# Nanobody variants against a plant D-aminoacyl-tRNA deacylase

The target is D-aminoacyl-tRNA deacylase from Mesangiospermae: MRAVVQRVASASVEVEGRIVSEIGPGLLVLVGLHESDSDSDADYICRKVLNMRLFPNENTGKGWDQNVMQRNYEVLLVSQFTLYGILKGNKPDFHVAMPPQMAKPFYASLVERFQKSYNPSAIKGSTE

The starting nanobody, numbered sequentially along its chain, is: EVQLVESGGGLVQPGGSLRLSCAASGFFLSIAVVSWVRQAPGKGLEWIGEIYGGGTTNYNPSLKSLVTISRDNSKNTLYLQMNSLRAEDTATYYCTAEFLYFIDEDEPLYYWGQGTTVTVSS

Co-folded model of the target and the binder:
């Protein structure tokens, strides 16, 4: 499982000119699923994303002090299979993206894991 | 190569104003979260504020009334306007840029300038 993370003031997903998901301040997370991903991979990404201290403290102004949950910010999760379209290391994938039929339920469980670990109203999931 | 170069520091009297610049090369400021940070002699780093790619700014609450961050995309330059300067604002001022990163084993990519020194003294 791979993730690309960015701090945003806002982010949205548009499909045919319509916004289908959006957040205010928080994290945009692009997630690539690998065919061999397990619950432990999902747990690692979820804990890492939620616990990184990337934000200033809203009360003290201390830089890089708070995680996304401490700021009461939102997370937009986006499934991005193309994160596995780039070969790295000694073996090409089998670094193969998770097949769509498997990826849908696995991605849904990842969104649910974020929601259970933080706050359902602060976690937005979207498919590409 | 990515570079950030601060300028505009120097000696200023209490109550004065100063505008610092941060010239970026090797990337566009509009694709990064860019911040001003300062370090007074013998002290830790103090976050001043940040600007997002879309132009939204956030400030340290203790400095909010004294500073303004702006960006000129045509010059690829970040600015820090400081007003009503005090002796306690004496510090080295840095700009930093934050990019997106791969979470699996990579660290966030932070680029720092060399800093520009501001001395507030009568």
């Amino acid at each position: 499982m791979r993730a690309v993370v960015q701090r945003v003031a806002s982010a949205s997903v548009e499909v045919e000119g319509r916004i289908v998901s959006e957040i205010g301040p928080g994290l945009l997370v692009l997630v690539g699923l690998h065919e061999s991903d397990s619950d432990s991979d999902a747990d690692y990404i979820c804990r890492k994303v939620l616990n990184m201290r990337l934000f200033p403290n809203e009360n003290t102004g201390k830089g890089w002090d708070q995680n996304v949950m401490q700021r009461n910010y939102e997370v937009l999760l986006v499934s991005q299979f193309t994160l596995y379209g780039i070969l790295k290391g000694n073996k090409p994938d089998f670094h193969v993206a998770m097949p769509p039929q498997m990826a849908k339920p696995f991605y849904a469980s990842l969104v649910e894991r974020f929601q259970k670990s933080y706050n359902p109203s602060a976690i937005k999931g979207s498919t590409e | 190569e990515v570079q950030l170069v601060e300028s505009g520091g120097g000696l200023v009297q209490p109550g004065g104003s100063l505008r610092l610049s941060c010239a970026a090369s090797g990337f566009f400021l509009s694709i990064a979260v860019v911040s001003w940070v300062r370090q007074a002699p013998g002290k830790g780093l103090e976050w001043i504020g940040e600007i997002y790619g879309g132009g939204t700014t956030n400030y340290n609450p203790s400095l909010k009334s004294l500073v303004t961050i702006s960006r000129d995309n045509s010059k690829n330059t970040l600015y820090l306007q400081m007003n009503s300067l005090r002796a306690e604002d004496t510090a080295t001022y840095y700009c930093t840029a934050e990019f997106l990163y791969f979470i699996d084993e990579d660290e966030p990519l932070y680029y720092w300038g060399q800093g520009t020194t501001v001395t507030v003294s009568s």

All structures and binding changes described here are computed predictions, not laboratory measurements.

## F102M/D104I

Variant F102M/D104I, modelled against the target, shows a large loss in affinity. In the starting binder's third complementarity-determining region (CDR3), Phe102 rests against target Val4, while Asp104 only grazes target Tyr44. The double mutant has no reliable placement, and the effects of losing a ring and a charge cannot be separated. The starting design remains the incumbent, the best so far.

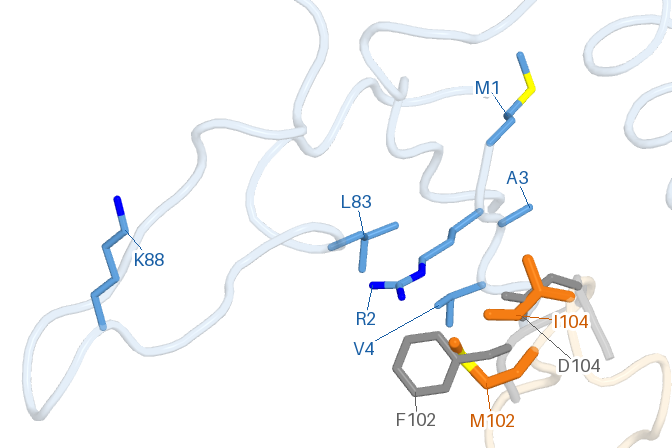
F102M/D104I, with old side chains gray, new ones orange, and target residues, including Arg2, Ala3 and Val4, blue. In every panel, a dashed line is a polar contact in that particular model; the text counts only contacts that most of the models share.

## F102I

After F102I, the predicted affinity for the target is lower. Isoleucine keeps this position hydrophobic, yet no dependable bound arrangement emerges. The surface around target Val4 may suit a broad, flat ring better than a branched chain. Phe102 stays.

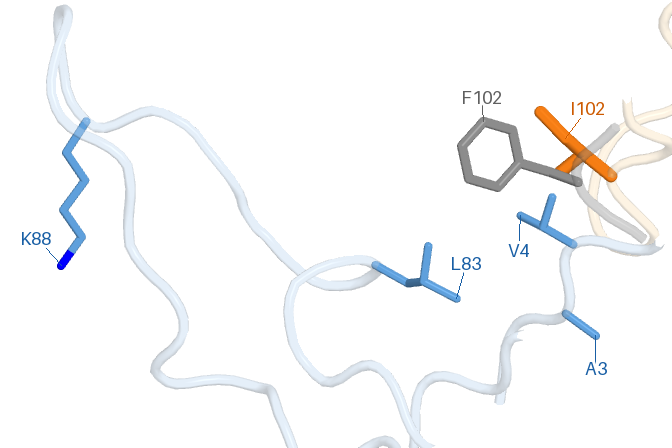
F102I beside target Ala3, Val4, Leu83 and Lys88.

## L100G/Y101F

The binding outlook for L100G/Y101F is likely positive. In CDR3, Gly100 gives up leucine's packing against target Val4 and Gln6. Phe101 keeps the backbone hydrogen bond to target Val5, while its packing shifts from Val5 and Met52 to Met52 and Leu54.

Binder Phe99 also gains a backbone hydrogen bond to target Gln6. Glycine may let the loop settle more comfortably, although neither mutation is tested alone. This variant becomes the incumbent.

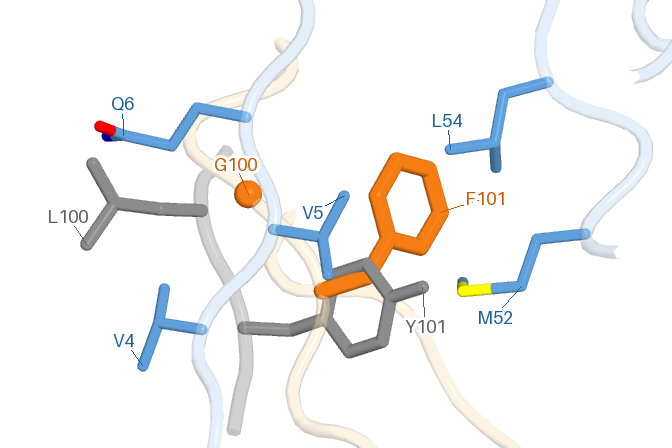
L100G/Y101F with target Val4, Val5, Gln6, Met52 and Leu54.

## V33S/Y52W

Relative to the incumbent, V33S/Y52W greatly weakens the predicted association. Val33 in CDR1 and Tyr52 in CDR2 both lie against target Arg7, and the tyrosine also covers Val8 and Ala9. Serine offers less nonpolar surface and tryptophan needs more room, so either could spoil the fit, but there is no trustworthy pose to check. Both are dropped.

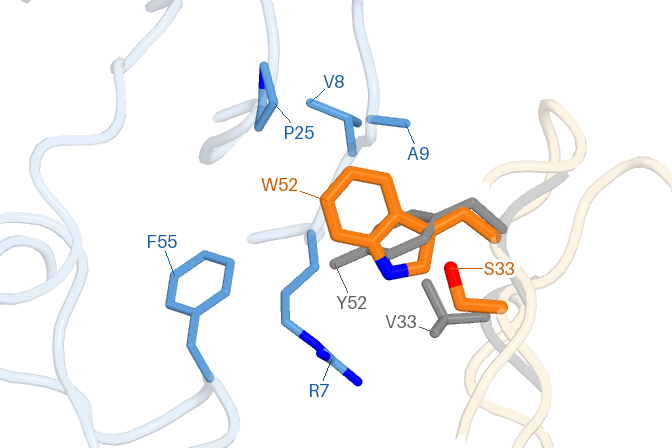
V33S/Y52W laid onto the incumbent's pose, near target Arg7, Val8 and Ala9.

## E50F

Variant E50F shows a large computed loss in affinity. Glu50 in CDR2 forms a salt bridge with target Arg7 and touches Pro56. With phenylalanine, the binder cannot be placed with confidence, plausibly because a bulky neutral ring replaces one of the arginine's charge partners. Glu50 is retained.

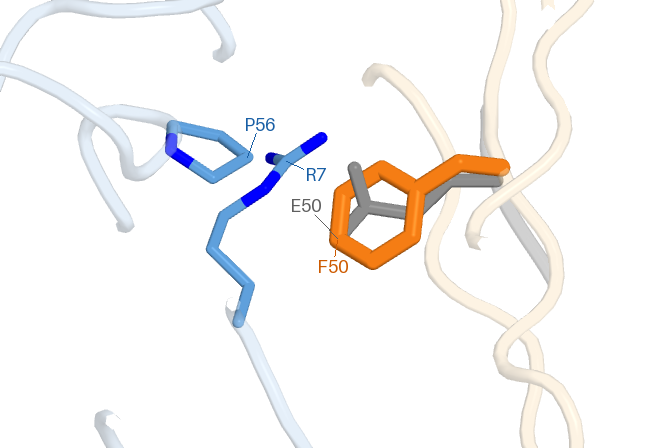
E50F next to target Arg7 and Pro56.

## F99T

After F99T, the expected affinity is about the same. This CDR3 residue bonds to target Gln6 through its backbone, which threonine can do equally well. Contacts shift elsewhere, including a new salt bridge from binder Glu105 to target Arg2, without a net benefit. The incumbent keeps Phe99.

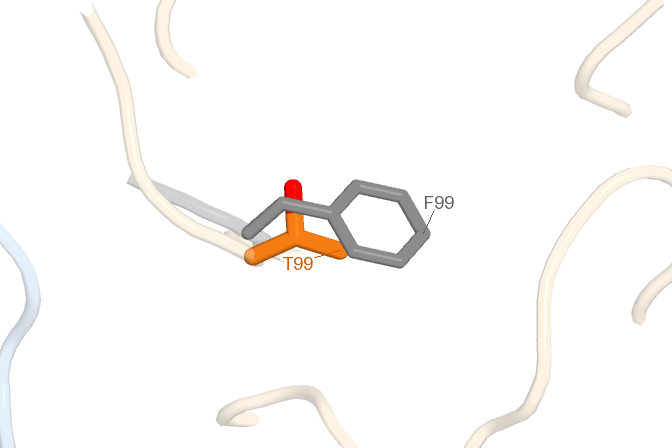
F99T, with no target residue close enough to be drawn.

## E98D/F101I

For E98D/F101I, the predicted effect on binding is negative. Glu98 in CDR3 both pairs with target Arg7 and hydrogen-bonds to Trp64, whereas the shorter aspartate keeps only the salt bridge. Ile101 preserves the backbone bond and packing partners of Phe101.

Binder Trp47 also loses contact with target Gly63 and Trp64. A looser fit around Trp64 may outweigh contacts gained elsewhere, though either mutation could be responsible. Neither is carried forward.

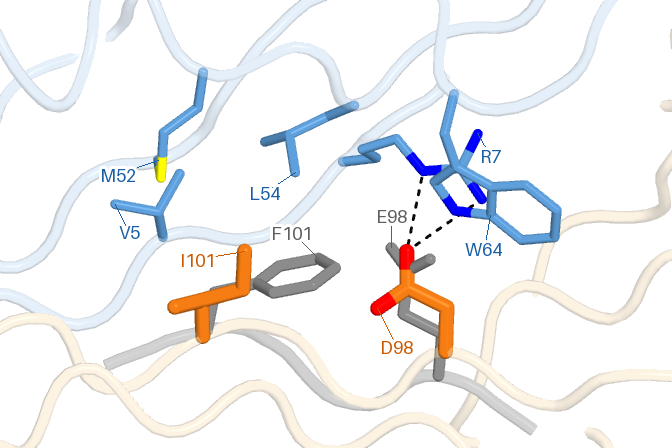
E98D/F101I with target Val5, Arg7, Met52, Leu54 and Trp64.

## D104V

Compared with the incumbent, D104V weakens the modelled association. Asp104 in CDR3 now hydrogen-bonds to Tyr44 on a target helix. Valine's side chain cannot do this and merely brushes target Met1 and Arg2. A new salt bridge between binder Asp106 and target Lys48 apparently fails to compensate, so Asp104 stays.

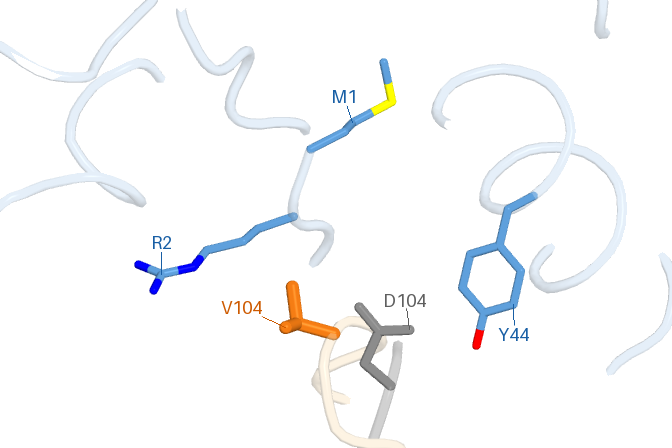
D104V near target Met1, Arg2 and Tyr44.

## F28T

Variant F28T shows essentially no change in predicted affinity. Neither residue at this CDR1 position makes a lasting contact with the target, which probably explains why such a different side chain is tolerated. The incumbent is unchanged.

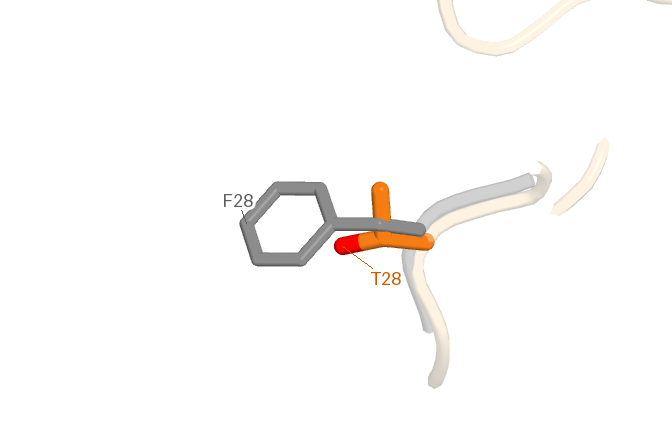
F28T, with no target residue within drawing distance.

## E50F/I103L

After E50F/I103L, the computed affinity is much lower. Besides removing the acid that pairs with target Arg7, this variant reshapes CDR3's Ile103, which nestles between the target's strand (Ala3, Val5), helix (Tyr44, Ile45, Lys48, Val49) and Met52. No convincing pose results. Because E50F alone is already very damaging, this says little about leucine. Both mutations are discarded.

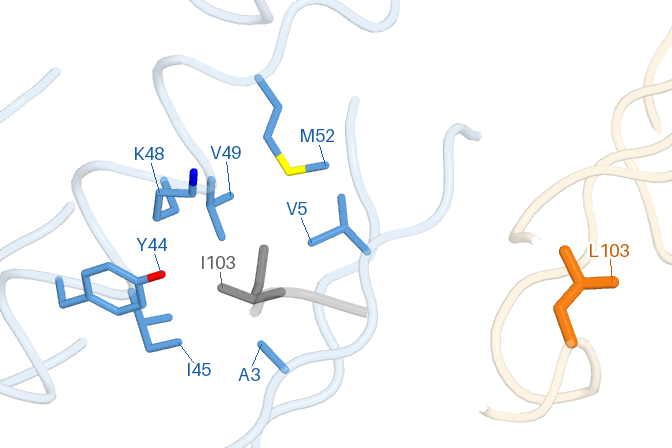
I103L from this variant, laid onto the incumbent's pose among target residues including Ala3, Val5, Ile45 and Met52.

## I103Q/D104E

The predicted binding outlook for I103Q/D104E is strongly negative. Glutamine brings a polar amide to the largely hydrophobic site of Ile103, and glutamate lengthens the side chain that bonds to target Tyr44. Burying the amide is a plausible cost, but the mutations come together and the bound geometry is uncertain. The incumbent stands.

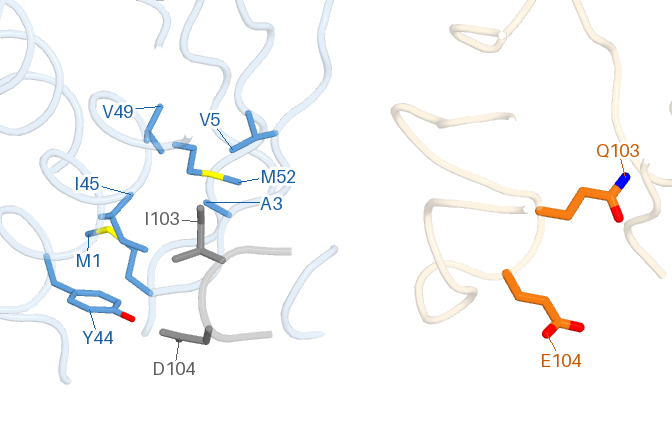
I103Q/D104E laid onto the incumbent's pose, with target residues including Ala3, Tyr44, Ile45 and Val49.

## F101Y/Y110L

Relative to the incumbent, F101Y/Y110L strengthens the predicted association. Tyr101 keeps the contacts of phenylalanine and, with its hydroxyl restored, adds a hydrogen bond to target Trp64. Farther along CDR3, Leu110 packs against that same tryptophan, whereas Tyr110 has no persistent partner.

In the binder's framework, Trp47 trades its Trp64 contact for a backbone bond to target Gly61, which binder Asn60 no longer touches. Either mutation could supply the gain, and both enter the new incumbent.

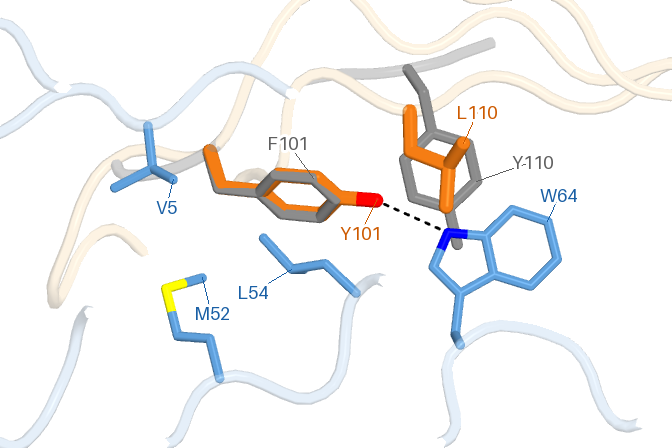
F101Y/Y110L with target Val5, Met52, Leu54 and Trp64.

## P108L

Variant P108L, modelled against the target, shows a large gain in affinity. Pro108 in CDR3 makes no stable contact, but leucine reaches target Leu54. Binder Tyr101 gives up Leu54 and its bond to Trp64 to lie against target Lys48, while binder Asp104 gains a salt bridge with target Arg2.

The benefit may come from the new hydrophobic contact, from freeing the backbone of proline's constraint, or both. This variant becomes the incumbent.

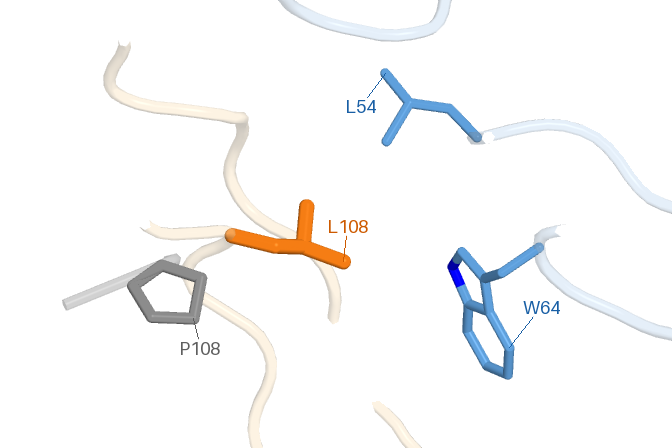
P108L beside target Leu54 and Trp64.

## Y52F/G100A

After Y52F/G100A, the predicted affinity is about the same. Phe52 covers target Arg7, Val8 and Ala9 just as tyrosine does, suggesting that the hydroxyl is dispensable. Ala100, like glycine, only skims the target strand. Binder Leu108 loses its contact with target Leu54 at no evident cost, so that contact alone may not explain the P108L result. Neither mutation is kept.

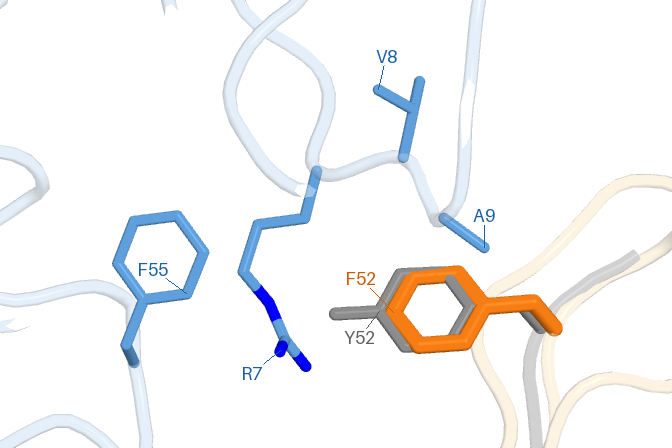
Y52F with target Arg7, Val8, Ala9 and Phe55.

## Y101T

The modelled outlook for Y101T is weaker binding. Threonine keeps the backbone bond to target Val5 and the contact with Met52, but no longer reaches Lys48. The smaller side chain probably covers too little surface, even though binder Ile103 picks up target Val49. Tyr101 stays.

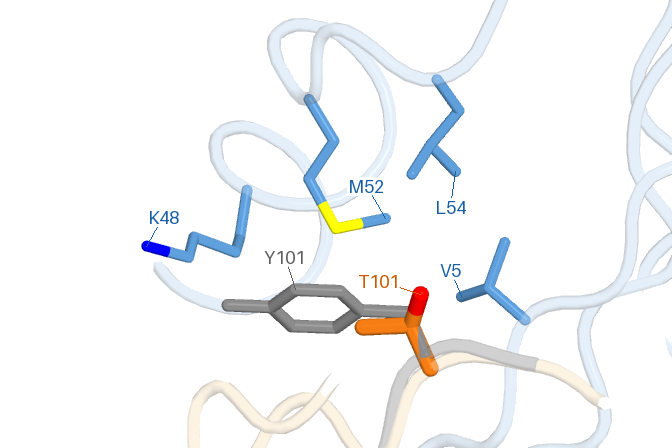
Y101T with target Val5, Lys48, Met52 and Leu54.

## What the target wants from a binder

The best design of the series carries L100G/P108L/Y110L and is predicted to bind far better than the start, with a confidently modelled interface.

Its sequence is: EVQLVESGGGLVQPGGSLRLSCAASGFFLSIAVVSWVRQAPGKGLEWIGEIYGGGTTNYNPSLKSLVTISRDNSKNTLYLQMNSLRAEDTATYYCTAEFGYFIDEDELLLYWGQGTTVTVSS

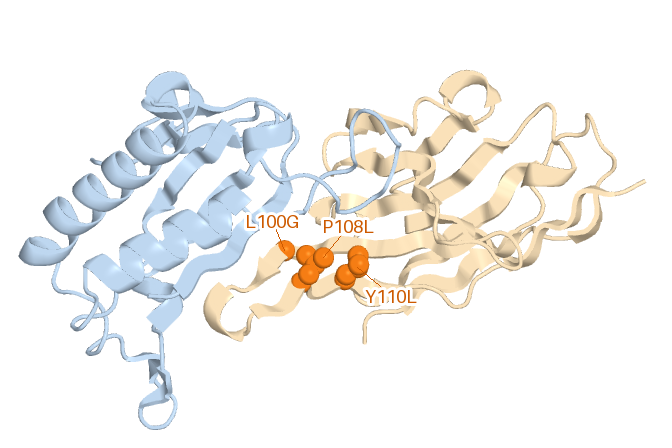
The whole final complex, with the target pale blue, the binder pale orange, and side chains that differ from the start as orange spheres.

The predictions favor a CDR3 that runs along the target's first strand, with backbone hydrogen bonds from binder positions 99, 101 and 103 to target Gln6, Val5 and Ala3. The preferred designs have a small residue at 100, an aromatic ring at 101, phenylalanine at 102 and isoleucine at 103. Leucines at 108 and 110 extend the hydrophobic contact to target Leu54 and Trp64, with the clearer evidence for Leu108. Framework Val37 and Trp47 meet the same target loop.

They also favor acids facing the target's basic residues: Glu50 and Glu98 at Arg7, Asp104 at Arg2 and, though untested by mutation, Asp106 at Lys48. Binder Val33 and a tyrosine or phenylalanine at 52 complete the packing around Arg7.

Binder positions 28 and 99 tolerate threonine. The predictions argue against hydrophobic replacements for Glu50 or Asp104, against removing the rings at 101 or 102, and against the pairs V33S/Y52W, E98D/F101I and I103Q/D104E.